# Tuning a minibinder against an apolipoprotein D-like protein

The target is an apolipoprotein D-like protein from Microplitis mediator: MLRKLIILSFIAGAIGLASESDKCPVIKQRLWNLDRVIAGKWYEYKRSSNNWAGADKCTGFQYKRIGSGEFSVICDGISTIDNGVVRTVGKLTYKDPRNLTVTYFVPVVGVVKESYVILETDYDNYAISWSCVQQGSRHISYYWYITREPQPCMDIDRIAQRVIQEYGLQPESMSKVDQDNCPYN

The starting binder is a 69-residue helical miniprotein: MSEQDKRLRARAREKLQPVLEQIKKSSGDTRAELESLAADAEALINGPAPTVQGFQKLYVLLRKAKKLQ

The site is built mostly of strands. The binder's first helix lies against target Val108, Val109 and Val112. Its third helix spans target residues from Glu44 and Trp144 to Ile81 and Asp82, and the loop before it meets target Gln135 and Tyr142.

All structures here are computed, as is every gain, loss or tie in binding; nothing is measured. Each trial makes substitutions in the current lead, initially the starting binder.

## R9K + K15P + G47N

Binder Lys15 rests on target Val108, while Arg9 and Gly47 graze target Gln135. Where should this variant rank in predicted binding? About level with the current lead, which stays.

Pro15 still meets Val108, suggesting this contact needs no charge. The binder's loop gains packing on target Val133 and Ile140, perhaps offsetting the contacts that binder Gln4 loses.

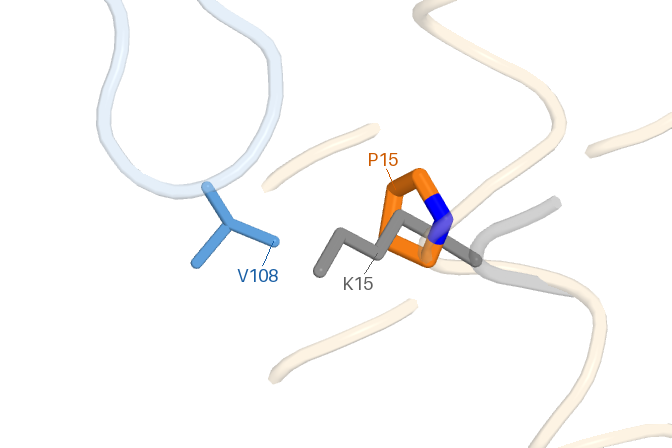
K15P beside target Val108, with the old side chain gray, the new one orange and the target blue. Each close-up shows one of several predicted models, with close polar atoms joined by dashes; some don't hold up in repeat predictions, and the text doesn't count them.

## A43S + P48I + Q56G

Binder Ala43 touches target Trp52, Pro48 brushes target Gln135 and Ile140, and Gln56 hydrogen-bonds to target Thr88 and lies against Val106. Which way, if any, does predicted binding move? Downward.

Ile48 settles on Ile140, but Ser43 leaves Trp52, and Gly56 has no side chain to reach Thr88. Glycine also tends to destabilize helices, making it a likely contributor.

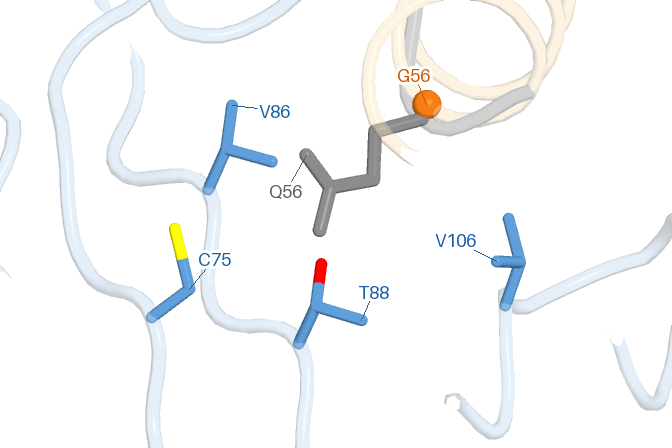
Q56G near target Val86, Thr88 and Val106.

## R7Q + R63H

Binder Arg7 has no stable partner, while Arg63 forms a salt bridge with target Asp82 and bonds to the target's Val85 backbone. Is the variant expected to retain less affinity? Yes, it retains less.

His63 only skims Asp82. Shorter and mostly uncharged, histidine is probably a poor stand-in for arginine here, though R7Q may share the cost.

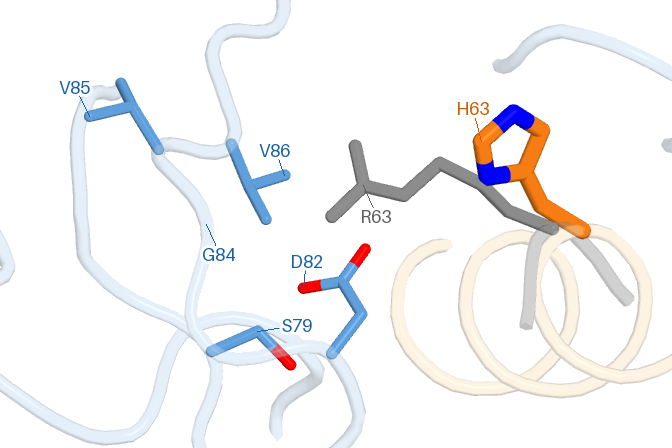
R63H near target Asp82 and Val85.

## R7D + K15Y

Binder Arg7 lacks a lasting contact, and Lys15 sits on target Val108. True or false: this variant is predicted to bind less tightly than the current lead. True.

Tyr15 keeps the Val108 contact and Asp7 finds no partner. Binder Ala43 slips off target Trp52, but the contacts offer no clear explanation.

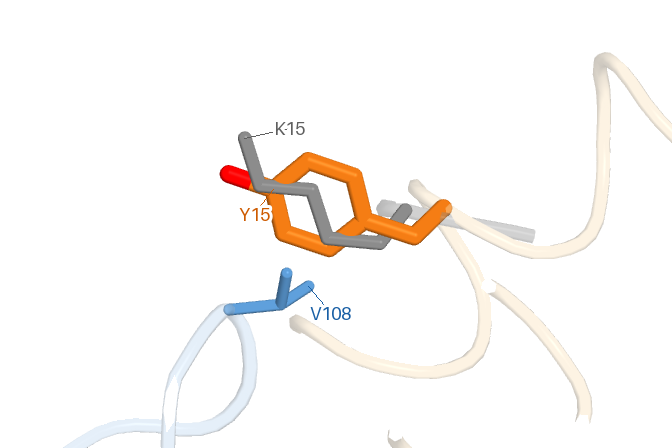
K15Y beside target Val108.

## R9K + Q53R + L62A

Binder Gln53 hydrogen-bonds to target Glu44, Asn51 and Trp144. Arg9 and Leu62 lightly touch target Gln135 and Val108, respectively. How does the variant rank in modelled binding? Below the current lead.

Arg53 forms a salt bridge with Glu44, but gives up the other hydrogen bonds and approaches the positive target Arg47. Ala62 loses contact and may support its own helix less well. The effects cannot be separated here.

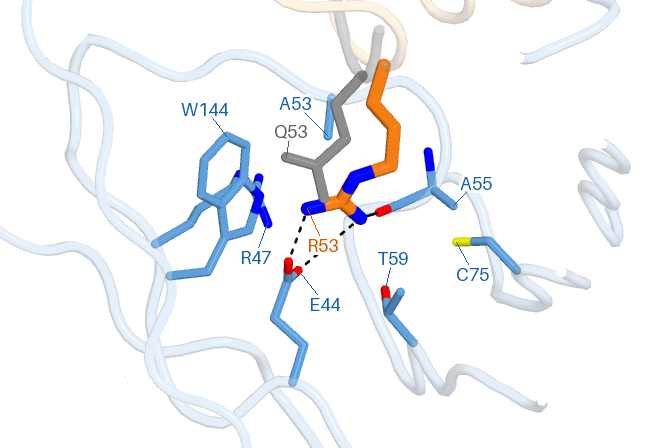
Q53R near target Glu44, Arg47 and Trp144.

## P48Q + A49L + R63Q

Binder Pro48 grazes target Gln135 and Ile140, the Ala49 backbone bonds to target Gln135 and Tyr142, and Arg63 pairs with target Asp82. In what direction is binding expected to go? Sharply downward.

Gln48 and Leu49 find new packing, although the bond to Gln135 disappears. Gln63 abandons Asp82, as does binder Lys64. Both replacements of Arg63 accompany a decline, which suggests its salt bridge matters.

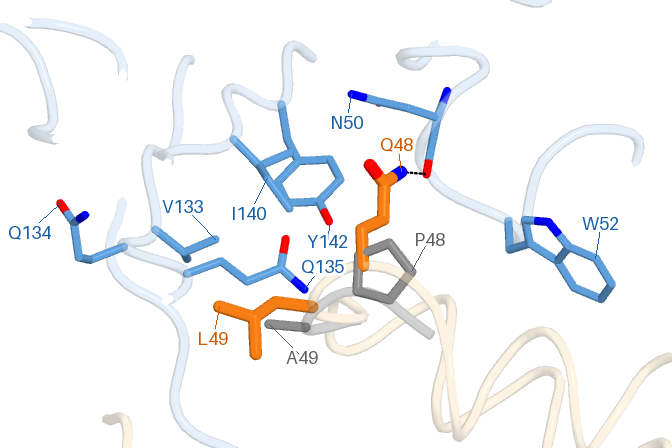
P48Q and A49L near target Gln135, Ile140 and Tyr142.

## F55W + L58V + V60T

Binder Phe55 lies on target Val109 and Val112, Leu58 on Val109, and Val60 on target Ser79, Ile81 and Val86. Does predicted affinity fall? No, it rises, and this variant becomes the current lead.

Trp55 covers the same valines with a larger ring, while Val58 draws back. Thr60 keeps Ser79 and Val86, bringing a hydroxyl that suits a neighboring serine. Either the ring or the hydroxyl could explain the gain; none of the substitutions is tested alone.

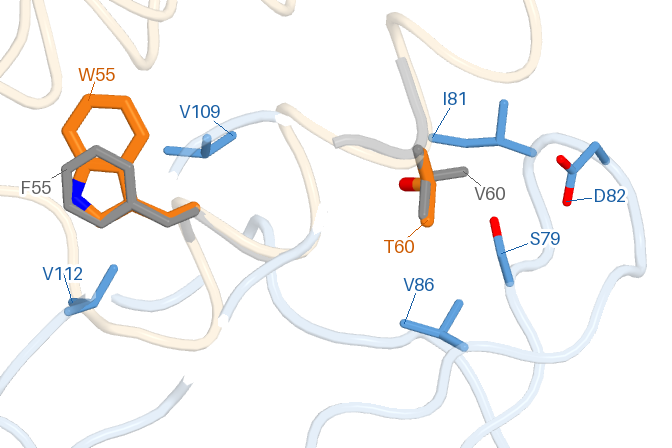
F55W and V60T with target Val109, Val112, Ser79 and Val86.

## W55F + L61K

Binder Trp55 covers target Val109 and Val112, and Leu61 rests on target Ile81. True or false: modelled binding weakens. True, and by a wide margin.

The variant has no reliable bound arrangement, so its contacts cannot be read. Since Phe55 is tolerated in the starting binder, suspicion falls mainly on Lys61, which puts a charge where leucine met a nonpolar side chain.

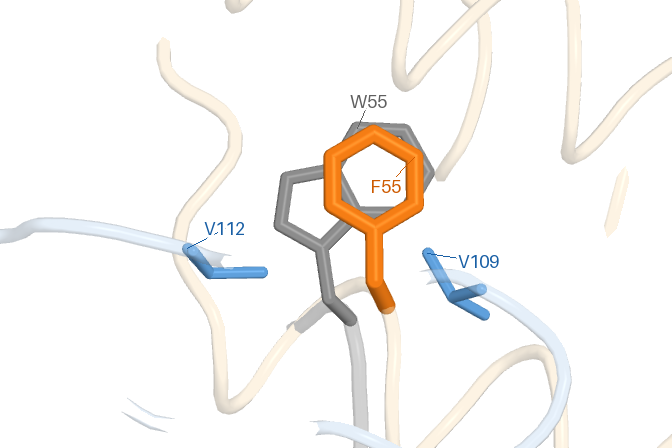
W55F near target Val109 and Val112, superimposed on the earlier design's pose.

## Q56K + Y59K

Binder Gln56 bonds to target Thr88 and touches Val106, while Tyr59 leans on target Pro107 and Val108. Where does this pair rank in predicted binding? Far below the current lead.

Again, no trustworthy complex emerges. Lysines facing this uncharged, largely greasy surface would probably shed water without finding a counter-charge.

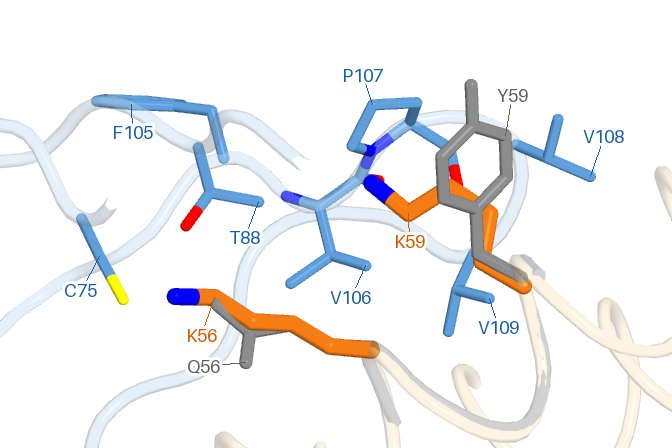
Q56K and Y59K near target Thr88, Pro107 and Val108, overlaid on the earlier design's pose.

## Q4E + L8N + A12V

Binder Gln4 touches target Val112 and bonds to the Lys113 backbone. Leu8 covers target Val109, Gly110 and Val112, and Ala12 has no regular contact. Which way does computed binding shift? It stays about where it is, and the current lead is kept.

Glu4 loses the backbone bond. Asn8 trades some packing for a bond to the target's Val111 backbone, and Val12 reaches Val109. Gains and losses may cancel.

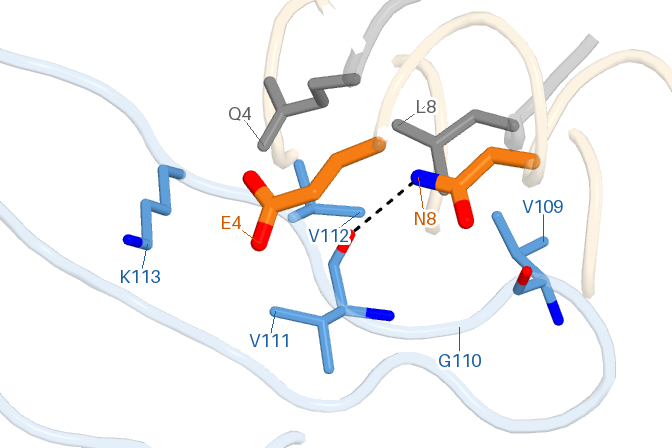
Q4E and L8N along target Val109 to Lys113.

## L44I + K57V + Y59F

Binder Leu44 touches target Trp52 and Ala53, Lys57 meets target Ala53 and Ile81, and Tyr59 rests on target Pro107 and Val108. Is the variant predicted to hold less affinity? No, about the same, so the current lead stands.

The binder shifts position, with Ile44 on target Ala55 and Val57 against target Ala55, Ser79, Ile81 and Val86. Phe59 keeps tyrosine's partners, suggesting that the ring matters more than the hydroxyl.

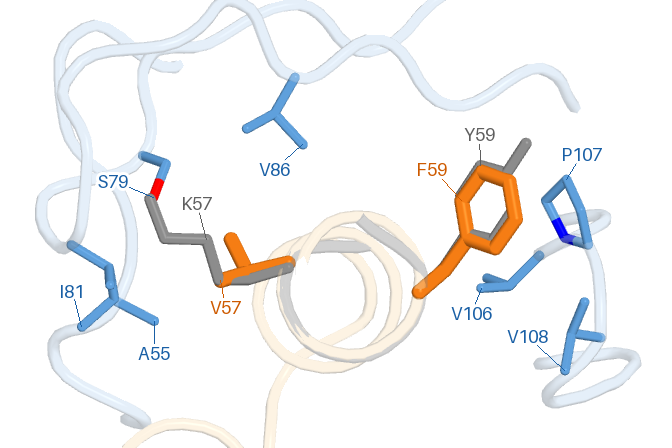
K57V and Y59F near target Ile81, Val86, Pro107 and Val108, with the old binder laid onto the new pose.

## A12V + Q53R

Binder Ala12 makes no consistent contact, and Gln53 bonds to target Glu44, Asn51 and Trp144. True or false: this variant is expected to bind less tightly. False; it is predicted to bind more tightly and becomes the current lead.

Val12 adds packing on target Val109. Arg53 pairs with Glu44 and, though still near target Arg47, bonds to the backbone of target Gly60 and Asp76. Those bonds are absent from the earlier Q53R variant, so arginine's value may depend on its surroundings. Both substitutions have appeared before without a gain, and neither earns sole credit.

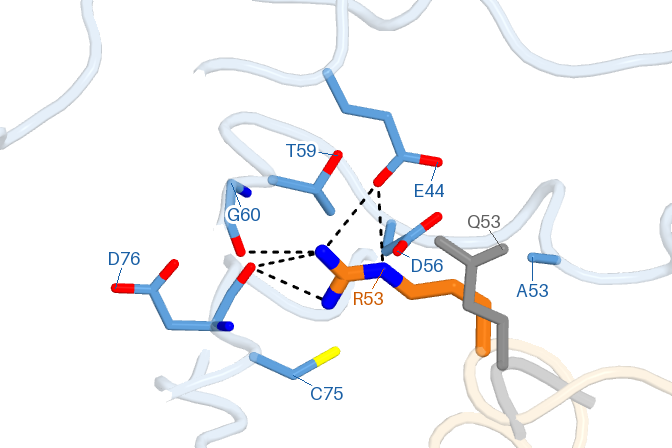
Q53R near target Glu44, Gly60 and Asp76.

## Q4E + Q56M

Binder Gln4 touches target Val112 and bonds to the Lys113 backbone. Gln56 bonds to target Thr88 and the Cys75 backbone. How should the variant rank in modelled binding? Below the current lead.

Glu4 makes only glancing contact. Met56 nestles against target Cys75, Thr88, Tyr104 and Val106 but cannot replace glutamine's hydrogen bonds, and binder Arg53 loses its bond to target Gly60. Nonpolar packing seems not to repay the polar losses.

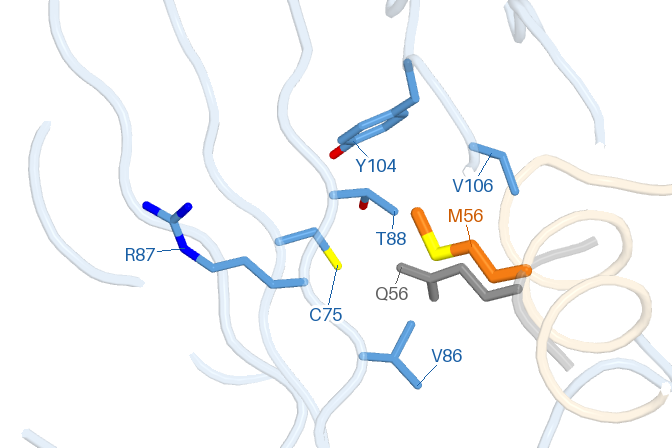
Q56M among target Cys75, Thr88, Tyr104 and Val106.

## Q4E + L62V

Binder Gln4 holds target Val112 and Lys113, while Leu62 just brushes target Val108. Where does predicted binding go? Steeply downward.

Val62 touches Val108, but the first helix loosens: Glu4 loses contact, binder Arg7 drops a bond to the target's Val111 backbone, and Leu8 leaves target Gly110 and Val112. As Q4E also occurs in a tie, it may not be the whole cause. Leu62 could help hold the binder's own shape.

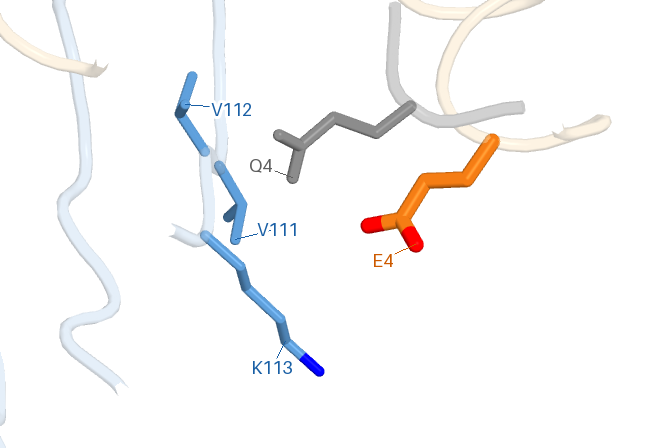
Q4E near target Val111, Val112 and Lys113.

## Q4E + L61A

Binder Gln4 again starts on target Val112 and Lys113, and Leu61 on target Ile81. Does the variant keep less of its computed affinity? Yes, much less.

Ala61 scarcely reaches Ile81, Glu4 only skims the target, and binder Arg53 loses its hold on target Gly60 and Cys75. Together with the L61K trial, this points to a need for nonpolar bulk at position 61, though neither trial changes it alone.

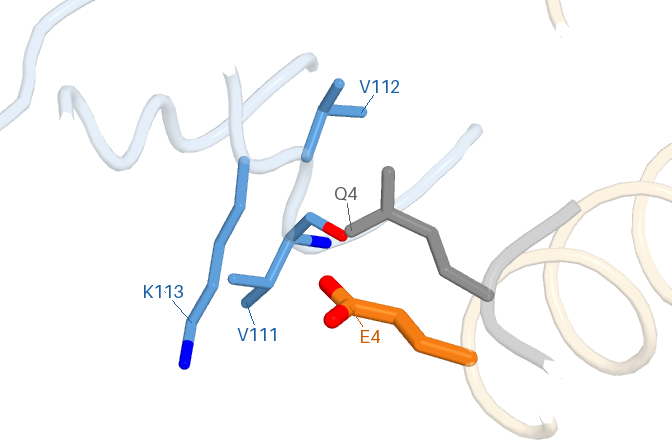
Q4E beside target Val111, Val112 and Lys113.

## L44V + Y59W

Binder Leu44 touches target Trp52, and Tyr59 lies on target Pro107 and Val108. True or false: predicted binding is weaker. False; it is roughly equal, and the current lead remains.

Val44 keeps Trp52. Trp59 keeps tyrosine's partners and adds target Val86, but binder Thr60 loses that same valine. Position 59 appears to accept different aromatic rings.

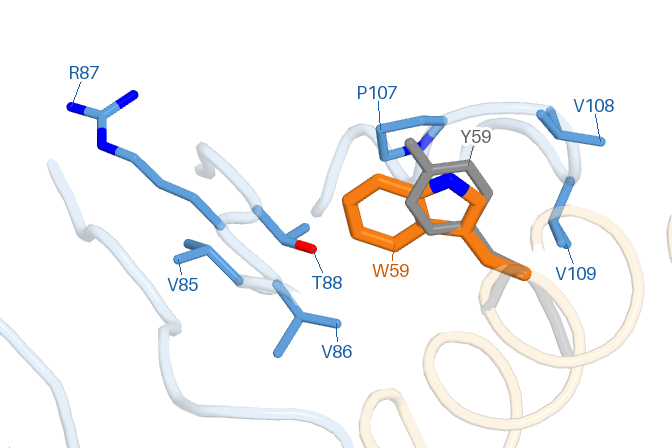
Y59W near target Val86, Pro107 and Val108.

## R11F + K15Y + A49E

Binder Arg11 bonds to the backbone of target Val108 and touches Val109, Lys15 rests on Val108, and the Ala49 backbone bonds to target Tyr142. Where does the variant rank in expected binding? Far below the current lead.

Phe11 and Tyr15 both lose contact, binder Leu8 partly lifts away, and Glu49 loses the Tyr142 bond. Phenylalanine cannot donate arginine's hydrogen bond, which may unmoor the first helix, but any of the substitutions could contribute.

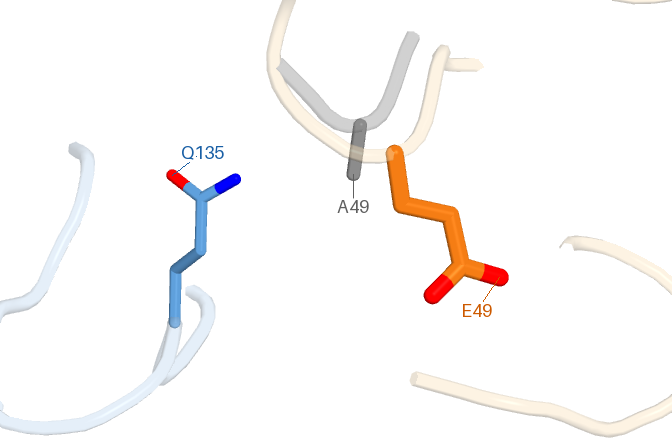
A49E beside target Gln135.

## The resulting design

The best design carries A12V + Q53R + F55W + L58V + V60T. It is predicted to bind better than the starting binder, with a confidently modelled interface.

Its sequence is: MSEQDKRLRARVREKLQPVLEQIKKSSGDTRAELESLAADAEALINGPAPTVRGWQKVYTLLRKAKKLQ

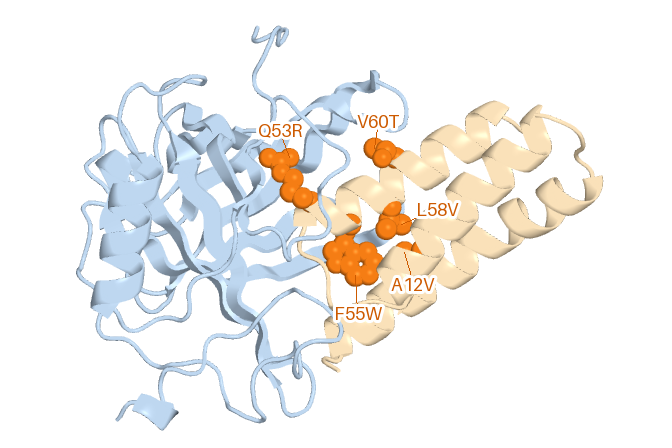
The final complex, with the target pale blue, the binder pale orange and side chains that differ from the start as orange spheres.

## What this target wants

The predictions favor nonpolar cover for the target's stretch from Val106 to Val112, supplied by binder Leu8, Val12, Trp55 and an aromatic ring at position 59. They also favor leucine at binder position 61, against target Ile81.

Around that packing, they favor well-matched polar groups: binder Arg63 for target Asp82, Gln56 for target Thr88 and the Cys75 backbone, and Thr60 beside target Ser79. Arg53 suits target Glu44 in the design where it also reaches the nearby backbone. Binder Gln4, Arg7 and Arg11 tie the first helix to the target's backbone, and Ala49 ties the loop to target Tyr142.

Binder positions 44 and 57 look more forgiving. The predictions argue against lysine at 56, 59 or 61, shrinking Leu61 or Leu62, and giving up the polar bonds of Arg11, Gln56 or Arg63. Because every trial combines substitutions, each of these preferences remains an inference.